# Reshaping a minibinder's interface with an HxlR-type protein

The starting design was a 69-residue, three-helix minibinder set against an HTH hxlR-type domain-containing protein from Actinomycetes.

Target sequence: MSGTHTDVPSMLAFRLPVPIPAAEHEQCPVTEVLRRVGDKWSVLVLVQLGSRRHRFNELHRSIENISQRMLTRTLRILEQDGLIEREVFPTVPPSVEYGLTPLGRDLLVPLSALADWAVENHRHMAAARVRADRADSAGVARPPGPGDR

Starting design: SGYEEMEEYFEEYVELIESGSGDPDELLDAFEEAANHYMWETDDEDEEDEILDLVDDMKAVVKYYRDNR

Structure prediction before any mutation:
Amino acid sequence: MSGTHTDVPSMLAFRLPVPIPAAEHEQCPVTEVLRRVGDKWSVLVLVQLGSRRHRFNELHRSIENISQRMLTRTLRILEQDGLIEREVFPTVPPSVEYGLTPLGRDLLVPLSALADWAVENHRHMAAARVRADRADSAGVARPPGPGDR
Amino acid sequence: SGYEEMEEYFEEYVELIESGSGDPDELLDAFEEAANHYMWETDDEDEEDEILDLVDDMKAVVKYYRDNR
């Protein structure tokens, strides 16, 4: 058996067993992290807190179109995951600040790498999607995508 | 309870706005931050909804005094 591993992307073969067990993909830590980075509001909150600690209304104003309910929910989920910390000050009424934990700050590193890749490749992916839509829709008129002008 | 605390702040802040003794924008900011604190403290979705209803009411009060001054 002469290196069937070299015909598969080395990163995937290195990191995951073959076949992938049900326990690996159903309760996989990678899948849980991907839910967070796939949630737009969570990513935006983590990025904002990367610069400094924020009060609730500072975050709310810095993220356009997020509702107060959604921001509170997002912050609670991130705190439950140990990615942010919440500090309550004994004012009247109470005031609260949010910041990244060391774990949350560490997460920004791979998140930034993913963001860089997305920025670099989004046009290629968009063009490929337009080509696939045209092949699927042969004989049906469609407006051209942005990359086809 | 968190809702009862927020009701007391609501009444105080409305009085400050109506008398001209407080800046409506600053009072709304403080009210929203307090609402987030009490929504965090409760595990009762009905209480969260009641607190958010008070926030919406305070926003309407602030808008009224901005628009009708």
């Amino acid at each position: 058996m002469s290196g069937t591993h070299t015909d598969v992307p080395s990163m995937l073969a290195f990191r995951l067993p073959v076949p992938i067990p049900a326990a690996e993909h159903e309760q996989c830590p990678v899948t849980e992290v991907l839910r967070r980075v796939g949630d737009k509001w969570s990513v935006l909150v983590l990025v904002q807190l990367g610069s400094r600690r924020h009060r609730f209304n500072e975050l709310h104003r810095s993220i356009e179109n997020i509702s107060q309910r959604m921001l509170t929910r997002t912050l609670r989920i991130l705190e439950q995951d140990g990615l942010i910390e919440r500090e309550v000050f004994p004012t009247v009424p109470p005031s609260v600040e949010y910041g990244l934990t060391p774990l949350g700050r560490d997460l920004l590193v791979p998140l930034s790498a993913l963001a860089d890749w997305a920025v670099e490749n989004h046009r290629h992916m968009a063009a490929a999607r337009v080509r696939a839509d045209r092949a699927d829709s042969a004989g049906v008129a469609r407006p051209p995508g942005p990359g086809d002008r | 309870s968190g809702y009862e605390e927020m009701e007391e702040y609501f009444e105080e802040y409305v009085e400050l706005i109506e008398s001209g003794s407080g800046d409506p924008d600053e009072l709304l900011d403080a009210f929203e931050e307090a609402a987030n604190h009490y929504m965090w403290e409760t595990d009762d979705e009905d209480e969260e909804d009641e607190i958010l209803d008070l926030v919406d009411d305070m926003k309407a009060v602030v808008k009224y005094y901005r628009d009708n001054r």

All structures and binding outcomes here were computed, not measured.

The binder's second helix supplied most of the interface. Its D29 and E33 formed salt bridges with target R61 and R55, respectively. Midway along, N36 rested against target F56 and hydrogen-bonded to T72 and Y98, while W40 lay among target L75, R76, E79, R86 and Y98. Binder Y9, A34, H37 and Y38 met the target loop carrying P93 and P94, and acidic residues on the third helix paired with target R69 and R76.

Each trial made one or more replacements in the baseline, the best design up to that point, and was compared with it.

## The contact face of the second helix

Trial 1 combined Y9R, E33P and A34V. Binder Y9 and A34 had touched target P93, and E33 had met R55 and N57. The predicted consequence was weakened binding. The variant could not be placed reliably on the target. Proline may have disturbed the helix, since it cannot donate a backbone hydrogen bond, but its effect was not isolated.

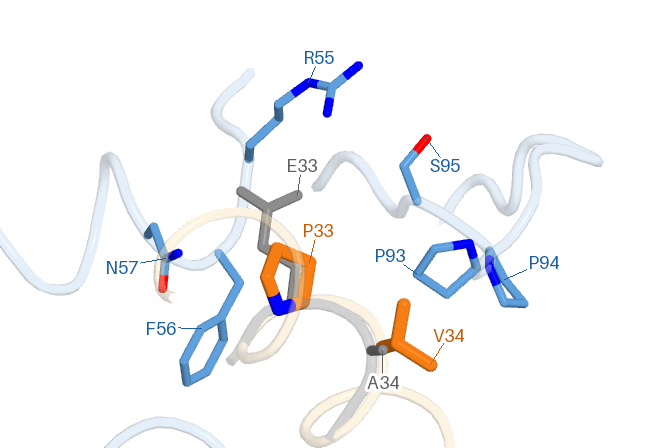
E33P and A34V are laid onto the earlier pose near target R55, N57 and P93, with old side chains gray, new ones orange and target residues blue. Only one of the repeated predictions is pictured each time, with dashes for its possible hydrogen bonds; some don't hold up in repeat predictions, and the text doesn't count them.

Trial 2 made W40M, replacing the ring that lay among target L75, R76, E79, R86 and Y98. Under this variant, interaction was predicted to be favoured, and it became the baseline. M40 touched target T72, L75, R76 and R86, while binder H37 gained contact with V88 and V96. A slimmer, flexible hydrophobic side chain probably let the helix settle more comfortably.

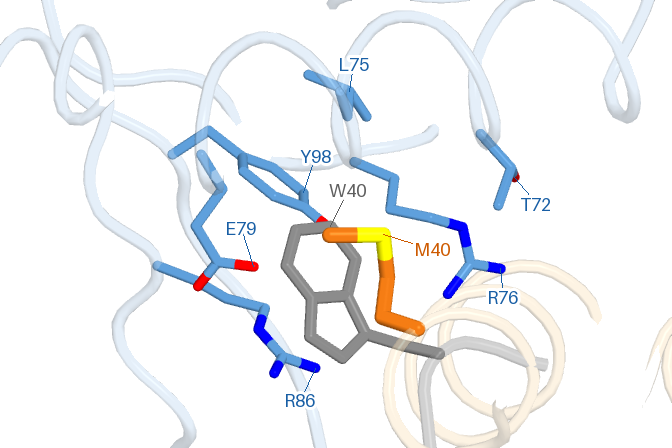
W40M is shown among target T72, L75, R76 and R86.

Trial 3 made N36G, removing the side chain that touched target F56 and hydrogen-bonded to T72 and Y98. The modelled outcome was a less stable complex. No dependable pose emerged; the missing side chain and glycine's poor fit in helices were both plausible causes.

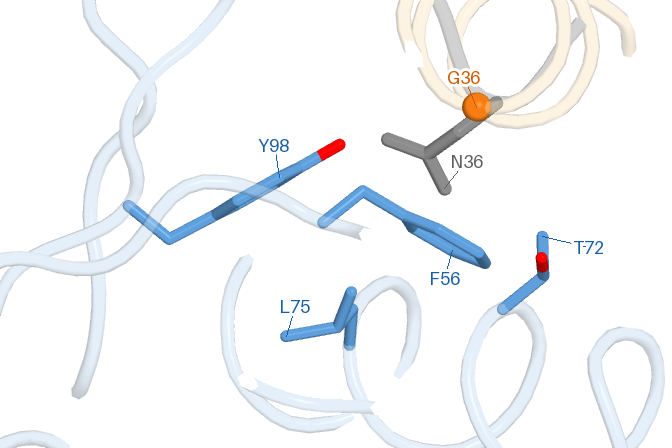
N36G is shown beside target F56, T72 and Y98.

Trial 4 paired N36A, at the same site, with H37V, where histidine had met target V88, P94 and V96. The computed consequence was weaker binding. A36 kept target F56 but lacked asparagine's hydrogen bonds, and V37 touched P94, S95 and V96. Losing those bonds without enough compensation may have mattered, though either replacement could have contributed.

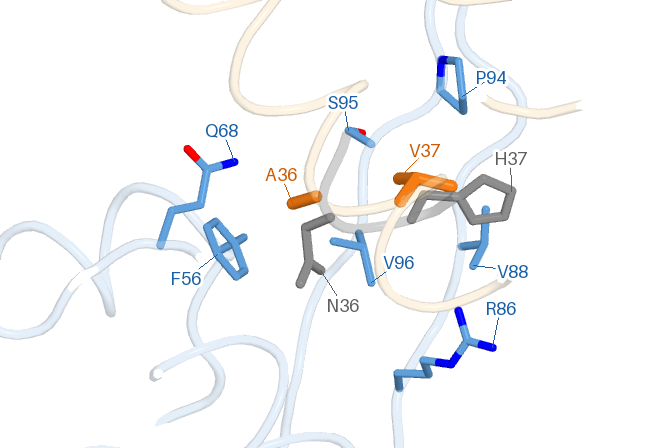
N36A and H37V are shown with target F56, V88, P94 and V96.

Trial 5 made N36S, exchanging the amide that reached target T72 and Y98 for a hydroxyl. Interaction was predicted to be disfavoured. S36 touched only target F56, and binder E32 lost a backbone hydrogen bond with Q68. Serine, although polar, was apparently too short to reach asparagine's partners.

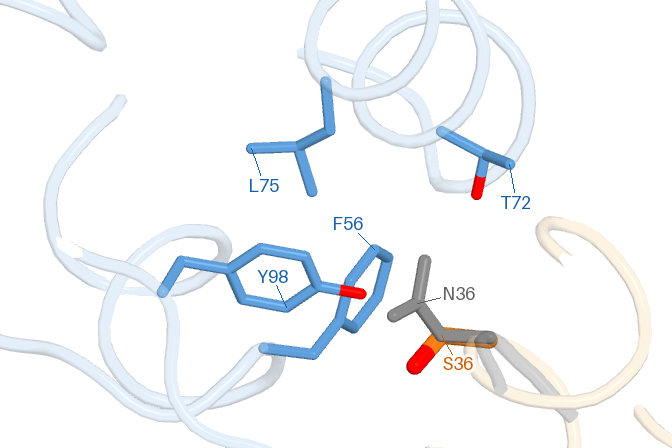
N36S is shown near target F56, T72 and Y98.

Trial 6 made E33N, where glutamate had lain against target N57 and formed a salt bridge with R55. The predicted outcome was a more stable complex, and the replacement was carried forward. N33 touched target V96 and hydrogen-bonded to its backbone, while binder E32 gained a hydrogen bond to N57. A short, neutral amide meeting a fixed backbone group may have been worth more than a charge pair between flexible side chains.

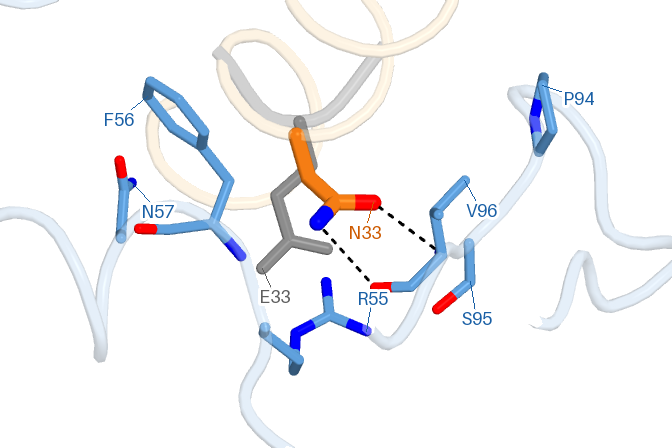
E33N is shown with target R55, N57 and V96.

## The margins of the interface

Trial 7 made L27A at a second-helix position with no persistent target contact. The expected consequence was essentially preserved binding, and the baseline kept leucine. Alanine also stayed clear of the target, which probably explained the indifference.

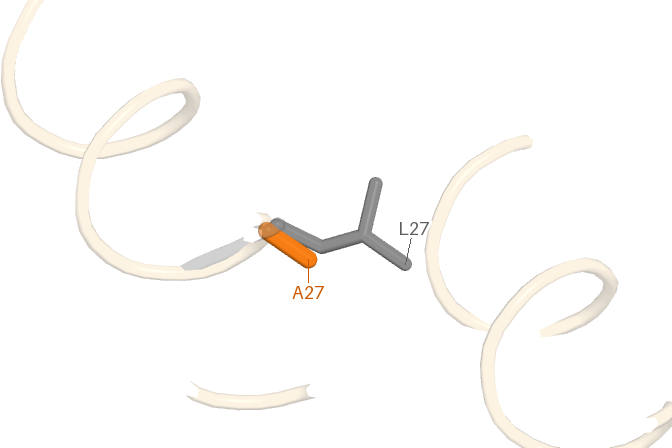
L27A is shown with no target residue close enough to draw.

Trial 8 made E45R on the third helix, where glutamate had only grazed target R73. Under this variant, modelled interaction was disfavoured. R45 sat near target R69, suggesting repulsion between positive charges. Even a residue with little direct contact can feel the charge of a nearby surface.

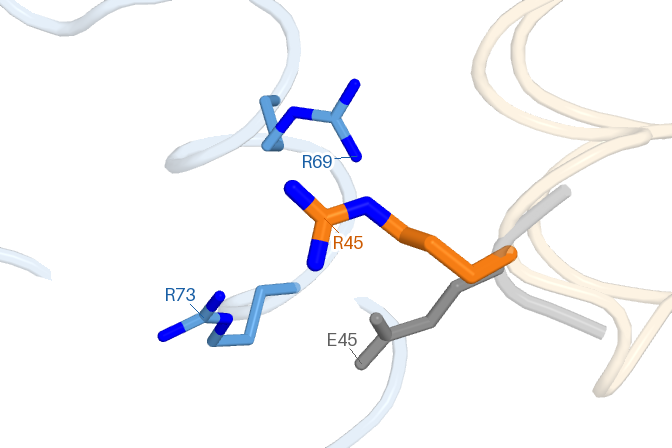
E45R is shown near target R69 and R73.

## The middle of the second helix

Trial 9 combined N36Q and H37F. Binder N36 had engaged target F56, T72 and Y98; H37 had touched V88, P94 and V96 and, in this baseline, hydrogen-bonded to R86. The computed outcome was a greatly destabilized complex. No convincing placement was found, possibly because enlarging adjacent residues crowded the interface.

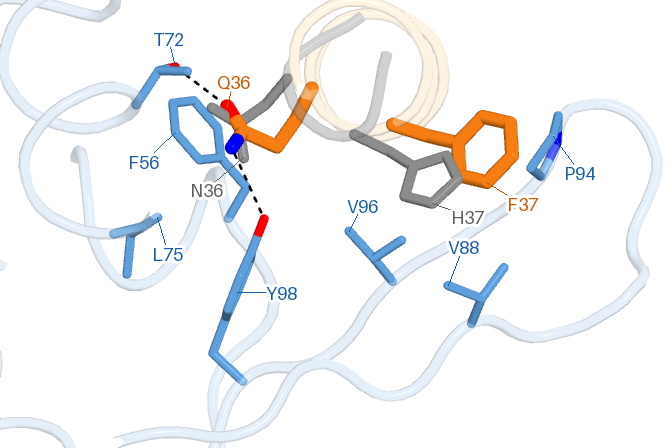
N36Q and H37F are shown with target F56, T72, V88, V96 and Y98.

Trial 10 made N36Q alone, lengthening the side chain that bonded to target T72 and Y98. The predicted consequence was much weaker binding, again without a reliable pose. Glutamine was therefore damaging even without H37F. Because it retains the amide and adds only a methylene, limited space was the likely problem.

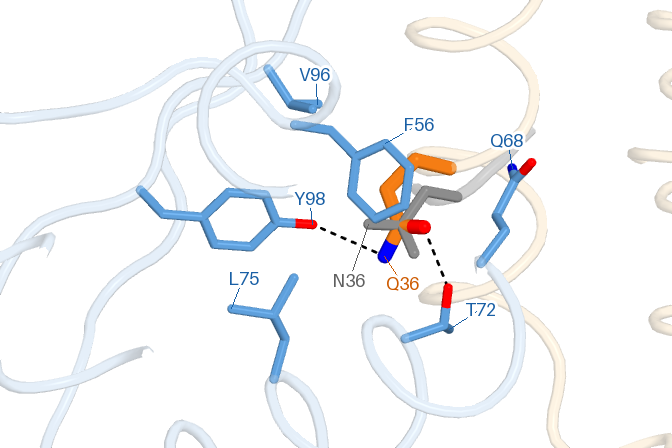
N36Q is shown among target F56, T72 and Y98.

Trial 11 paired S1G with H37V. Binder S1 had no lasting target contact, whereas H37 bonded to target R86 and touched V88, P94 and V96. Interaction was expected to be disfavoured. G1 remained uninvolved, and V37 kept the packing but lost the bonding to R86. Binder N33 also shifted its hydrogen bonding from target V96 to F56 and N57. These changes pointed toward H37V without isolating it.

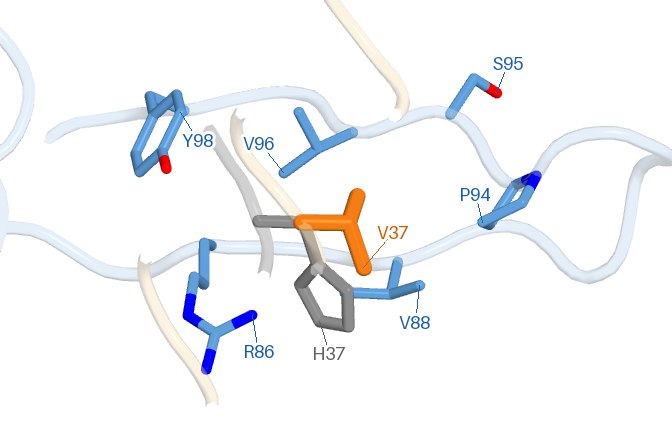
H37V is shown beside target R86, V88, P94 and V96.

Trial 12 combined E15A, A35S and M39E. Binder E15 and A35 had lacked regular target partners, while M39 touched target T72 and made a backbone hydrogen bond with R76. The modelled outcome was a stabilized complex, and all three replacements entered the baseline. A15 stayed out of contact, S35 hydrogen-bonded to target Q68, and E39 bonded to Q68 and T72 while retaining methionine's contacts. Supplying partners for this polar patch probably helped, although no single replacement could be credited.

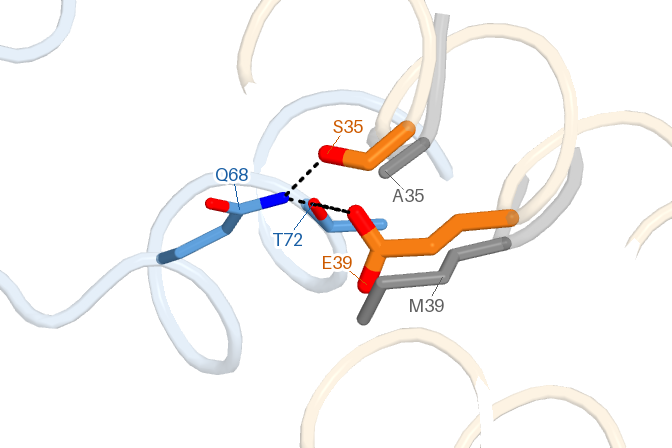
A35S and M39E are shown with target Q68 and T72.

Trial 13 made H37V alone. In the new baseline, histidine touched target V88, P94 and V96 but did not bond to R86. The computed consequence was roughly preserved binding, so H37 stayed. Valine kept those contacts and added target S95, while binder E41 lost a salt bridge with R86. Valine seemed an adequate substitute when histidine was providing only packing.

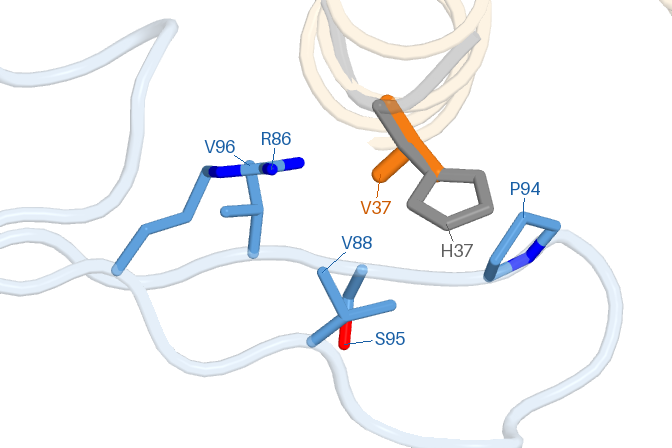
H37V is shown against target V88, P94, S95 and V96.

Trial 14 made N36M, where asparagine touched target F56, V96 and Y98 and bonded to T72 and Y98. Interaction was predicted to be strongly disfavoured, and the variant had no trustworthy pose. As with glutamine, the longer side chain probably did not fit.

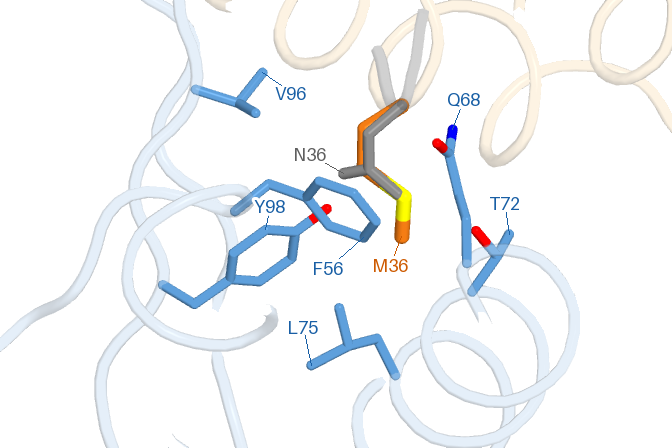
N36M is shown among target F56, T72, V96 and Y98.

Trial 15 combined D29A, N36Y and E41L. Besides the central asparagine, this replaced binder D29, which touched target N57 and paired with R61, and E41, which paired with R86. The expected outcome was a far less stable complex. Its arrangement was uncertain, so crowding by tyrosine and the removal of salt bridges remained inseparable explanations.

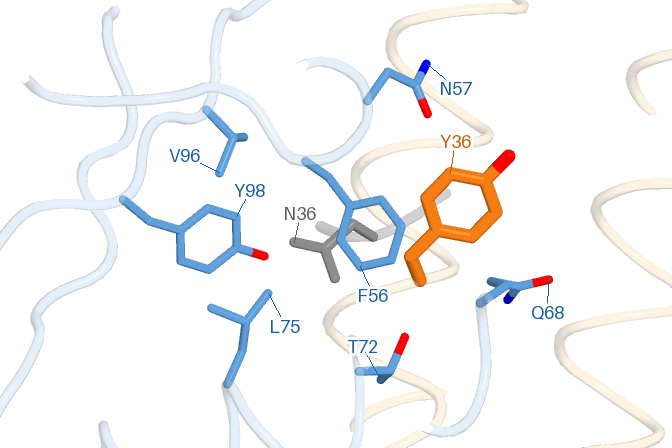
N36Y is shown near target F56, T72 and Y98.

Trial 16 paired E32I with N36A. Binder E32 had only brushed target F56, N57 and Q68, while N36 still bonded to T72 and Y98. The predicted consequence was strengthened binding, and both replacements were kept. I32 lay against target F56 and N57, and A36 touched F56 without the former hydrogen bonds. Binder H37 gained a backbone hydrogen bond with target R86. Nonpolar packing around F56 may have supplied the compensation missing in trial 4, but neither replacement was tested alone.

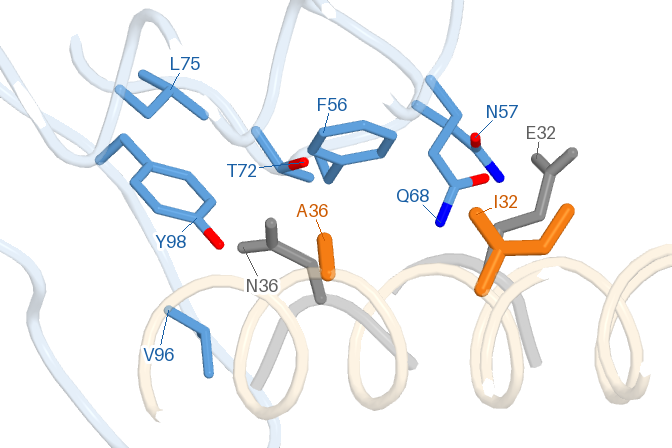
E32I and N36A are shown with target F56, N57, T72 and Y98.

## Contacts with the target's helices and strands

Trial 17 combined Y9F and M40R. Binder Y9 had touched target V92, P93 and P94, and M40 had nestled among T72, L75, R76, E79, R86 and Y98. Under this variant, computed interaction was heavily disfavoured. F9 kept the loop contacts. R40 formed a salt bridge with target E79 but lost much of methionine's packing and brought positive charge near R76 and R86, making it the likelier cause.

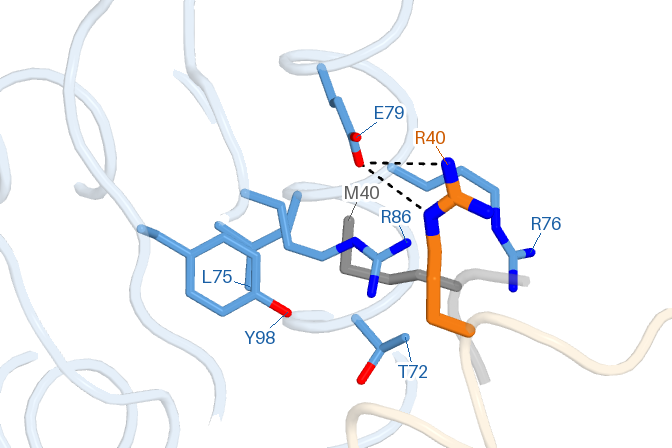
M40R is shown among target R76, E79 and R86.

Trial 18 made E39A, trimming the side chain that touched and hydrogen-bonded to target Q68 and T72. The predicted outcome was a destabilized complex. A39 made only a backbone hydrogen bond with target R76, and binder M40 lost contact with T72. This single replacement supported the inference that glutamate's reach into the polar patch was useful.

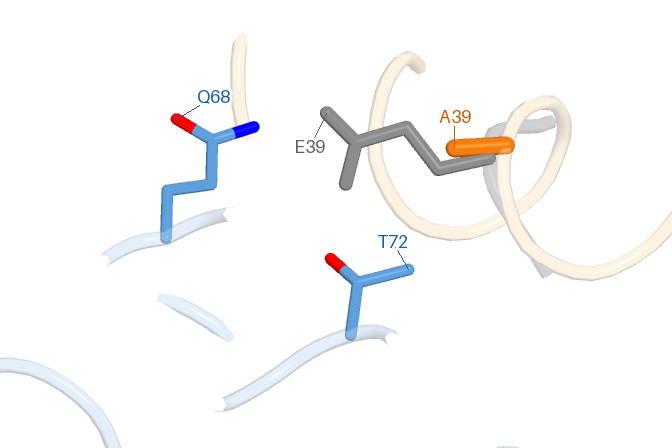
E39A is shown beside target Q68 and T72.

Trial 19 restored two starting residues through N33E and A36N. Binder N33 had bonded to the backbone of target V96, and A36 had touched F56. The modelled consequence was weakened binding. E33 regained its salt bridge with target R55 and N36 its bonds to T72 and Y98, but the V96 backbone bond disappeared, as did binder H37's bonding to R86. Given trial 6, N33E plausibly contributed; the share of A36N was unresolved.

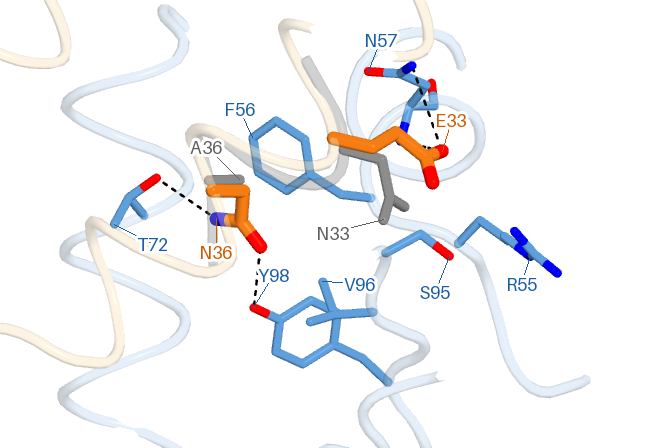
N33E and A36N are shown with target R55, F56, T72, V96 and Y98.

## The interface as a whole

The best design came from trial 16 and carried E15A, E32I, E33N, A35S, N36A, M39E and W40M. Its predicted binding was far better than that of the start, and its interface was modelled with confidence.

Final design: SGYEEMEEYFEEYVALIESGSGDPDELLDAFINASAHYEMETDDEDEEDEILDLVDDMKAVVKYYRDNR

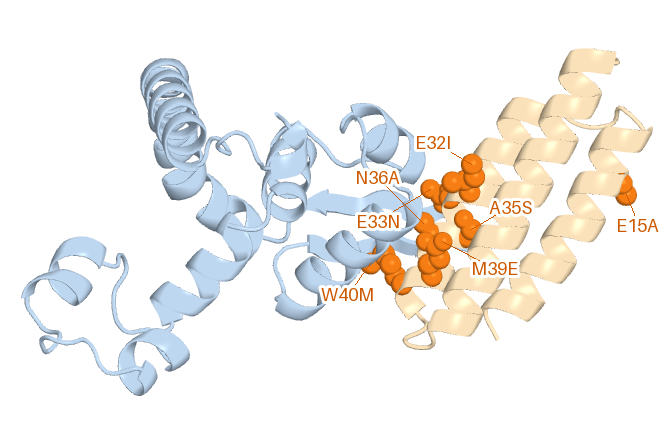
The final complex is shown with the target pale blue, the binder pale orange and side chains that differ from the start as orange spheres.

The predictions favoured an interface carried by the binder's second helix. Single replacements supported asparagine at 33 for the backbone of target V96, glutamate at 39 for Q68 and T72, and flexible, uncharged methionine at 40 beside L75. Serine at 35, bonding to target Q68, and isoleucine at 32 with alanine at 36, packing around F56, were favoured as parts of combinations. Position 36 needed a compact side chain: asparagine with its hydrogen bonds, or alanine accompanied by I32. Histidine at 37 offered both packing and bonding to target R86, and valine matched it only where that bonding was absent. Around this core, binder tyrosines 9, 13 and 38 covered the target's proline loop, and third-helix acids faced R69 and R73.

The predictions argued most clearly against longer side chains at binder position 36, and also against glycine or serine in place of its asparagine. They disfavoured positive charge near the target's arginines at binder position 45 and probably at 40. Proline within the contact helix was also suspect, although it was tried only in combination.